# Mutating a minibinder against bacterial IF-3

The target was bacterial translation initiation factor IF-3: MPTLQLFAKIQKLKRYLINHQIKAPEVRLITETGENLGVVKTYNALKRALEAELDLVEVSSGAVPPVCKILNFNKFQYQERLKERQSNKKIVKTETKEFRFGPHIGENDLLNKAKRAEEFIKDKNKVKISVVFKGREKAHPEIGEEKIKKFIAQLGDLIKIENNIEYKNGTMSALIAFKSAASS

The starting design was a 63-residue helical minibinder: SMPEDVLDAARRVKAGGMEELYRVMDEYPDDEVMMLFLDDMEDLYNNGLIDEMIDVTEEVIAN

The site centred on a helix near the target's N-terminus, where hydrophobic Leu6, Phe7, Ile10 and Leu13 lay among Lys9, Gln11 and Lys14. It was flanked by a stretch around Ser61 and another helix carrying Ser87, Lys90 and Ile91. The binder approached mainly with its third and fourth helices.

All structures and binding effects here were computed, not measured. Each round started from the best design so far and was compared with it.

## Round 1: Pro29 to Ile

Binder Pro29, a loop residue with no lasting hold on the target, became Ile. Predicted affinity fell sharply, and the variant could not be placed reliably. Contacts do not explain this; proline's rigidity may have shaped the loop.

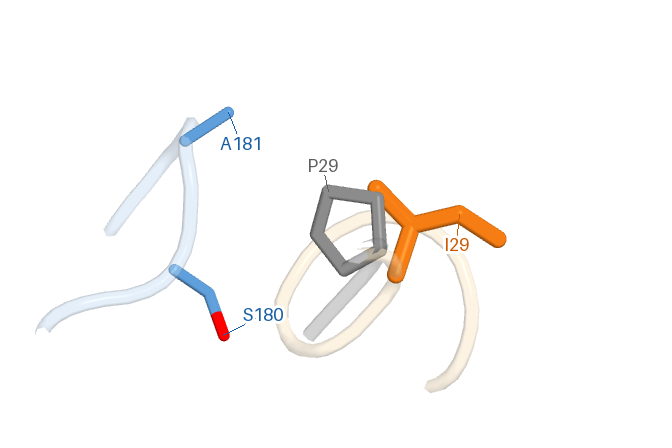
Pro29 to Ile near target Ser180 and Ala181, with the old side chain gray, the new one orange and target residues blue. The close-ups each come from a single predicted structure, whose polar contacts are dashed; the text goes by what most predictions agree on, which may be fewer bonds.

## Round 2: Tyr28 to Leu, Phe37 to Met

The binder's loop residue Tyr28, which grazed target Ser180, became Leu. Phe37 in helix 3, which lay against target Thr3, Leu6, Phe7 and Ile10, became Met. The pair ranked far worse, with no dependable binding pose. A flexible chain may cover that hydrophobic patch less well than a ring, though either mutation could be responsible.

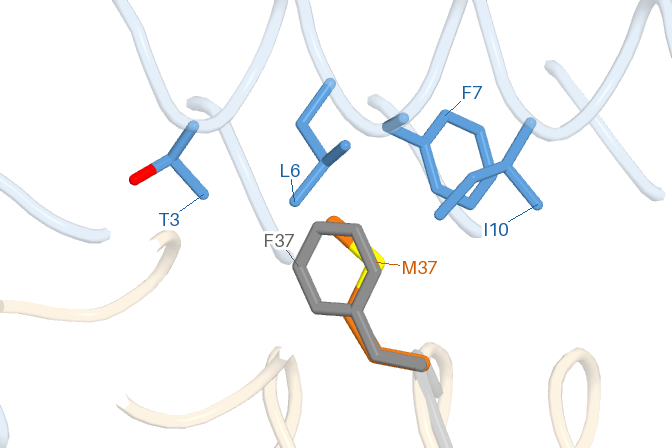
Phe37 to Met with target Thr3, Leu6, Phe7 and Ile10.

## Round 3: Pro3 to Phe, Tyr28 to Trp

Binder Pro3 in helix 1, touching target Pro2 and Leu6, became Phe, while Tyr28, at the fringe by target Ser180, became Trp. This variant was predicted to bind much more weakly, and its placement was uncertain. Either larger ring might have been hard to accommodate.

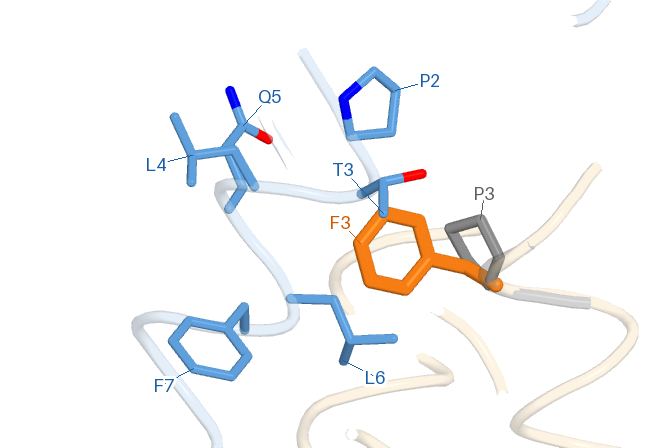
Pro3 to Phe with target residues Pro2 through Phe7.

## Round 4: Leu36 to Glu

Binder Leu36 in helix 3 rested against target Ser87 and Lys90 and was changed to Glu. The mutation was predicted to destabilize the complex severely, leaving no credible pose. Despite the nearby lysine, this spot probably needs nonpolar packing, and a partly buried carboxylate gives up favorable contact with water.

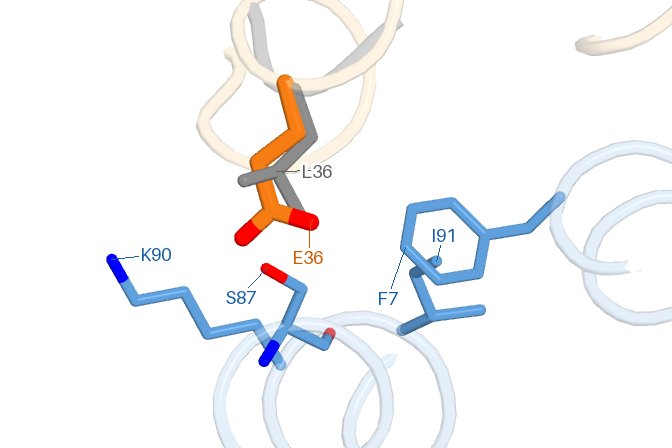
Leu36 to Glu with target Phe7, Ser87, Lys90 and Ile91.

## Round 5: Asp40 to Glu

Binder Asp40 in helix 3 touched target Ile10, hydrogen-bonded to Gln11 and formed a salt bridge with Lys14. With Glu in its place, predicted affinity rose, and the mutation was kept. Glu40 preserved both polar interactions and the Ile10 contact while also reaching target Phe7. Its extra methylene probably added packing without sacrificing the charge pair.

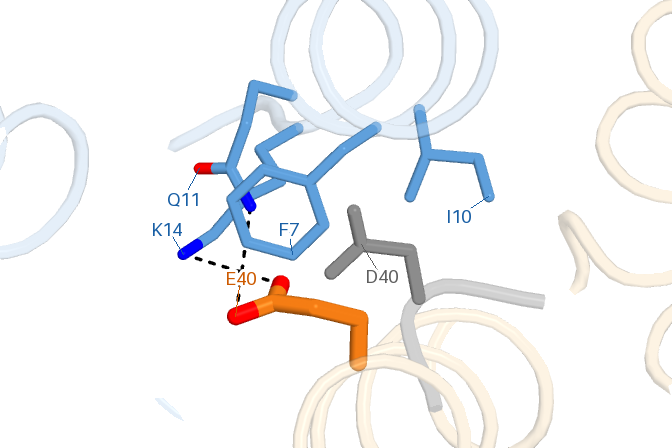
Asp40 to Glu with target Phe7, Ile10, Gln11 and Lys14.

## Round 6: Asn46 to Gly, Val56 to Ile

Binder Asn46 in helix 3, whose backbone hydrogen-bonded to that of target Gly62, became Gly. Val56 in helix 4, nestled against target Lys9 and Leu13, became Ile. The result ranked far worse and had no well-defined pose. Glycine may have loosened the helix, or isoleucine may have crowded a snug fit.

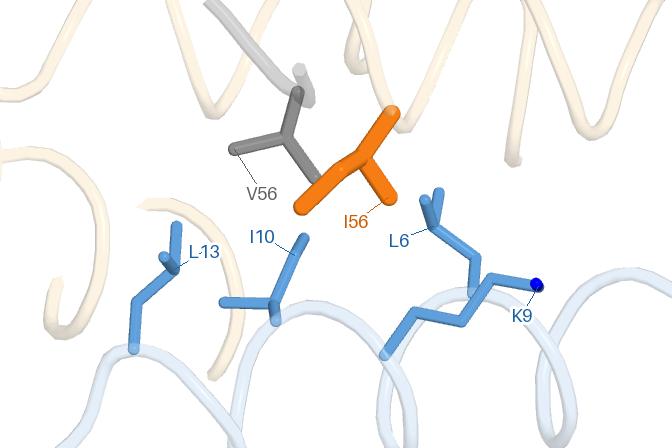
Val56 to Ile with target Leu6, Lys9, Ile10 and Leu13.

## Round 7: Leu36 to Met, Glu40 to Asp, Asn63 to Gln

Binder Leu36, now against target Ser87, Lys90 and Ile91, became Met. Glu40, spanning target Phe7 to Lys14, reverted to Asp, and the uninvolved terminal Asn63 became Gln. Predicted affinity decreased steeply.

The binder moved on the target. Met36 touched only Phe7, Asp40 lost Phe7, and Gln63 just brushed Gln5. Binder Val33 left target Ile91 and Thr94, and binder Asn47 lost its bond to the target's Ser61 backbone. Undoing round 5 probably contributed, as may the weaker hold on the flanking helix.

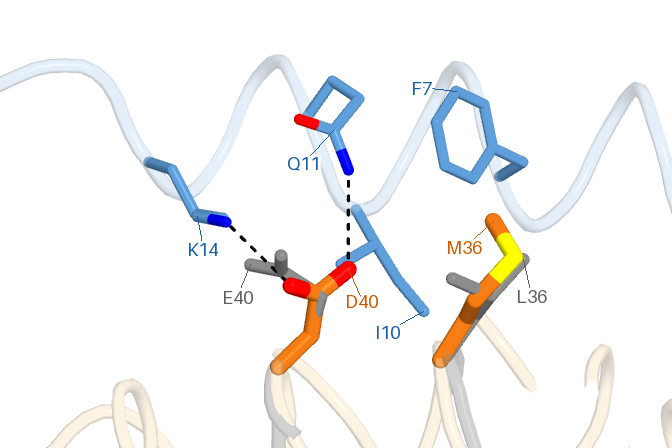
Glu40 to Asp and Leu36 to Met with target Phe7, Ile10, Gln11 and Lys14.

## Round 8: Asn46 to His, Asn47 to Leu

In the binder's third helix, Asn46, backbone-bonded to target Gly62, became His, and Asn47, hydrogen-bonded to target Ser61, became Leu. The design was predicted to bind more tightly, so both mutations carried forward.

His46 leaned on target Ser60 and made backbone hydrogen bonds with Ser60, Ser61 and Gly62. Leu47 met target Lys14, Tyr16 and Val59. Binder Asp43 gained a salt bridge to target Lys14, while some packing elsewhere slipped away. Added hydrophobic contact and backbone bonding plausibly outweighed the losses, though neither mutation was tested alone.

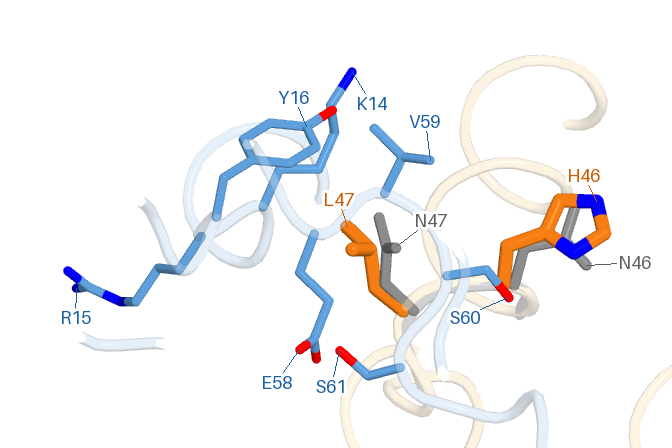
Asn47 to Leu and Asn46 to His with target Lys14 through Tyr16 and Glu58 through Ser61.

## Round 9: Leu36 to Ile, Asp43 to Ile, Met53 to Leu

Binder Leu36, touching target Phe7, Ser87, Lys90 and Ile91, became Ile. So did Asp43, which paired with target Lys14 but lay near the like-charged Glu80. Met53 in helix 4, against target Ile10, became Leu. Together they ranked better and were all retained.

Ile36 kept its partners except Ile91, which binder Phe37 picked up, and Leu53 stayed on Ile10. Ile43 only skimmed target Lys14 and Tyr16. Relief from Glu80's repulsion may have offset the lost salt bridge, but credit cannot be divided.

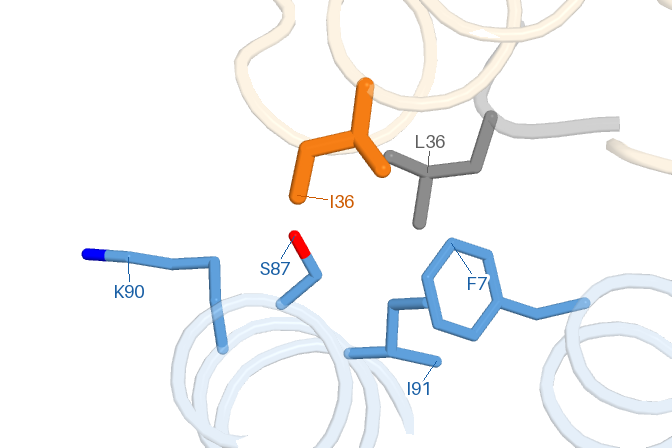
Leu36 to Ile with target Phe7, Ser87, Lys90 and Ile91.

## Round 10: Met2 to Asn, Val56 to Asn

Binder Met2, touching target Thr3, and Val56, against target Lys9 and Leu13, both became Asn. Predicted affinity plunged, and no trustworthy pose emerged. Polar amides probably suited these packing roles poorly. Isoleucine at 56 had also appeared in a much worse variant, so size may matter too, but both tests involved another mutation.

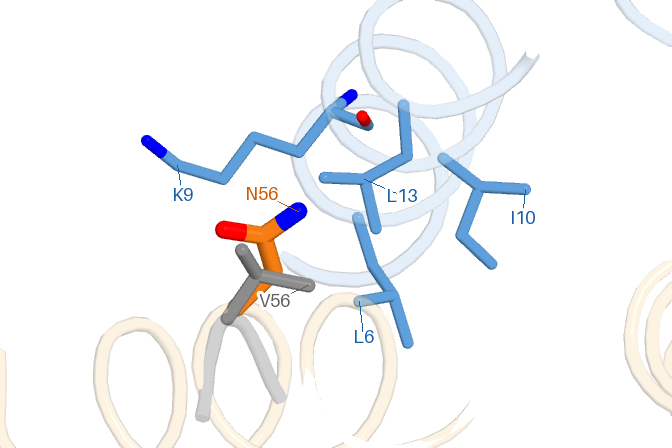
Val56 to Asn with target Leu6, Lys9, Ile10 and Leu13.

## Round 11: Leu47 to Trp

Binder Leu47, seated against target Tyr16 and Val59, became Trp. It ranked far below the best design so far.

Trp47 itself reached further, adding target Lys14 and Ser60 and hydrogen bonds with Val59, Ser61 and Gly62. However, binder Leu44 lost target Ile10 and Lys14, and binder His46 stopped resting on Ser60. The bulky ring seems to have made its contacts at its neighbors' expense.

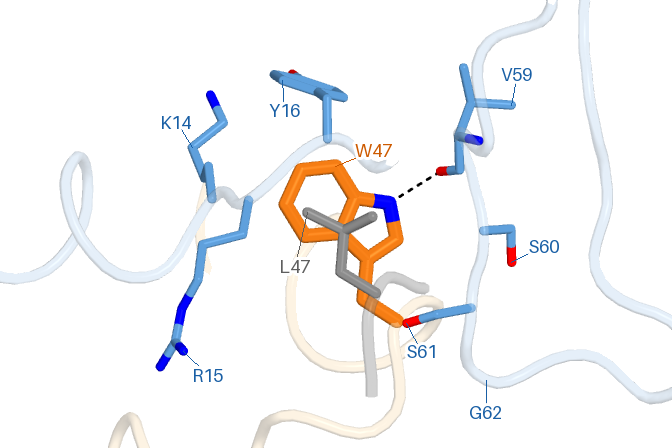
Leu47 to Trp with target Lys14 through Tyr16 and Val59 through Gly62.

## Round 12: Leu44 to Asn, His46 to Gln

Binder Leu44, covering target Ile10, Leu13 and Lys14, became Asn, and His46, lying along target Ser60 to Gly62, became Gln. The pair was predicted to destabilize the complex greatly, and the binder's position became unclear. Losing a central hydrophobic side chain is a likely cause, although Gln46 may share the blame.

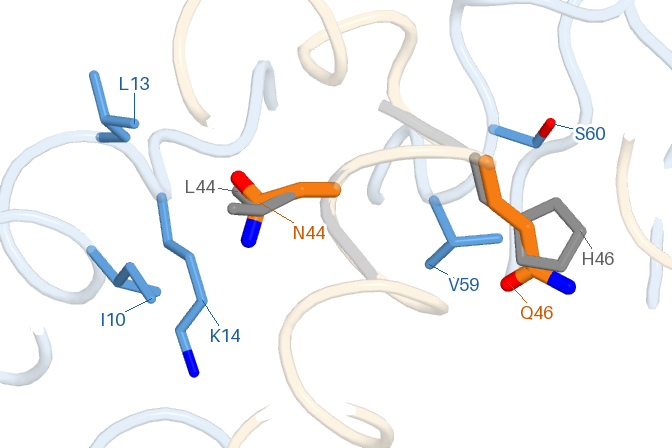
Leu44 to Asn and His46 to Gln with target Ile10, Leu13, Lys14, Val59 and Ser60.

## Round 13: Glu52 to Asp, Leu53 to Met, Asn63 to Gly

Binder Glu52, beside target Leu13, became Asp; Leu53, on target Ile10, returned to Met; and the free-hanging Asn63 became Gly. Predicted affinity was essentially unchanged, and the mutations were not adopted. Positions 52 and 53 kept their partners and Gly63 remained unengaged, though binder Leu44 lost target Ile10. These positions appear to tolerate such substitutions.

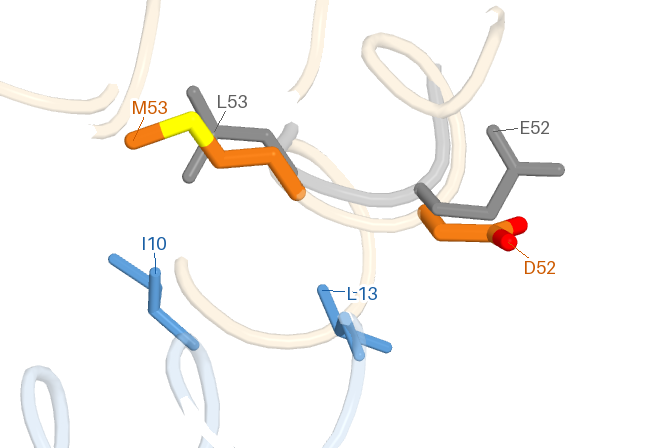
Leu53 to Met and Glu52 to Asp with target Ile10 and Leu13.

## Round 14: Glu40 to Pro

Binder Glu40, which touched target Phe7 and Ile10 and bonded with Gln11 and Lys14, became Pro. Much weaker binding was predicted, without a convincing pose. Proline cannot supply the side-chain hydrogen bond or salt bridge, and it probably distorted helix 3 as well.

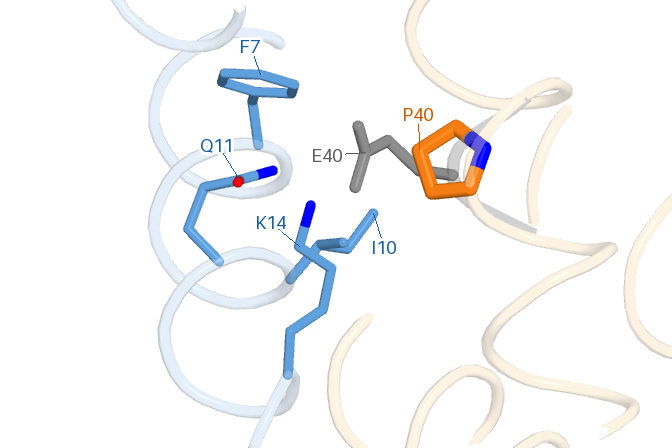
Glu40 to Pro with target Phe7, Ile10, Gln11 and Lys14.

## Round 15: Ile36 to Asp

Binder Ile36, set against target Phe7, Ser87 and Lys90, became Asp. Predicted affinity fell drastically, and the complex could not be modelled with confidence. As with Glu in round 4, an acid seems to have been a poor substitute for hydrophobic packing here.

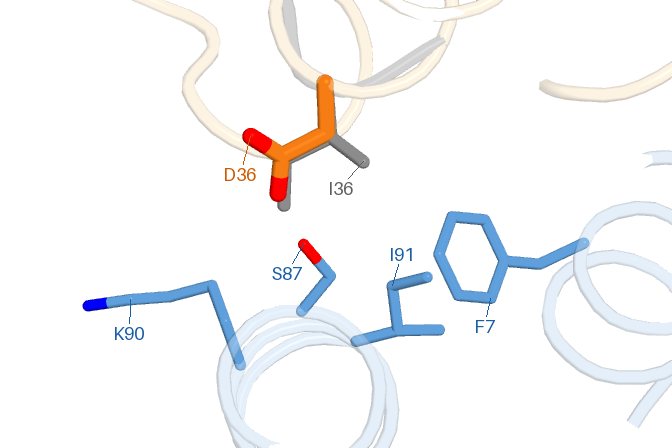
Ile36 to Asp with target Phe7, Ser87, Lys90 and Ile91.

## What this target wants from a binder

The best design came from round 9: SMPEDVLDAARRVKAGGMEELYRVMDEYPDDEVMMIFLDEMEILYHLGLIDELIDVTEEVIAN

It carried Ile36, Glu40, Ile43, His46, Leu47 and Leu53, ranked far better than the start, and had a confidently predicted interface.

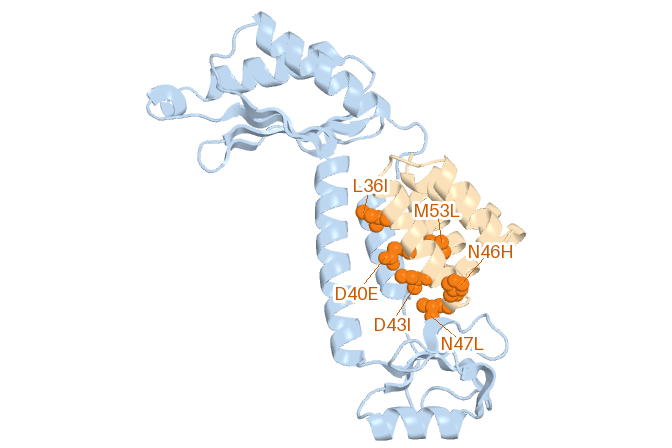
The final complex, with the target pale blue, the binder pale orange and side chains that differ from the start as orange spheres.

The predictions favor hydrophobic coverage of the target's N-terminal helix. Binder Phe37 and Leu44 lay at the center, with Leu or Met at 53 and valines at 56 and 60 alongside, though none of these positions was tested singly. Binder position 36 suited Leu or Ile against target Phe7, Ser87 and Lys90. At the other flank, His46 and Leu47 were favored as a pair, combining backbone hydrogen bonds with packing against target Tyr16 and Val59.

Charges belonged beside this patch. Binder Glu40 had the clearest support, reaching target Gln11 and Lys14 while also touching Phe7 and Ile10. Binder Glu32 and Glu59 paired with target Lys90 and Lys9, respectively.

The predictions argue against acids at binder position 36, proline at 40, tryptophan at 47 and isoleucine in place of Pro29. More tentatively, they discourage polar replacements at 44 and 56.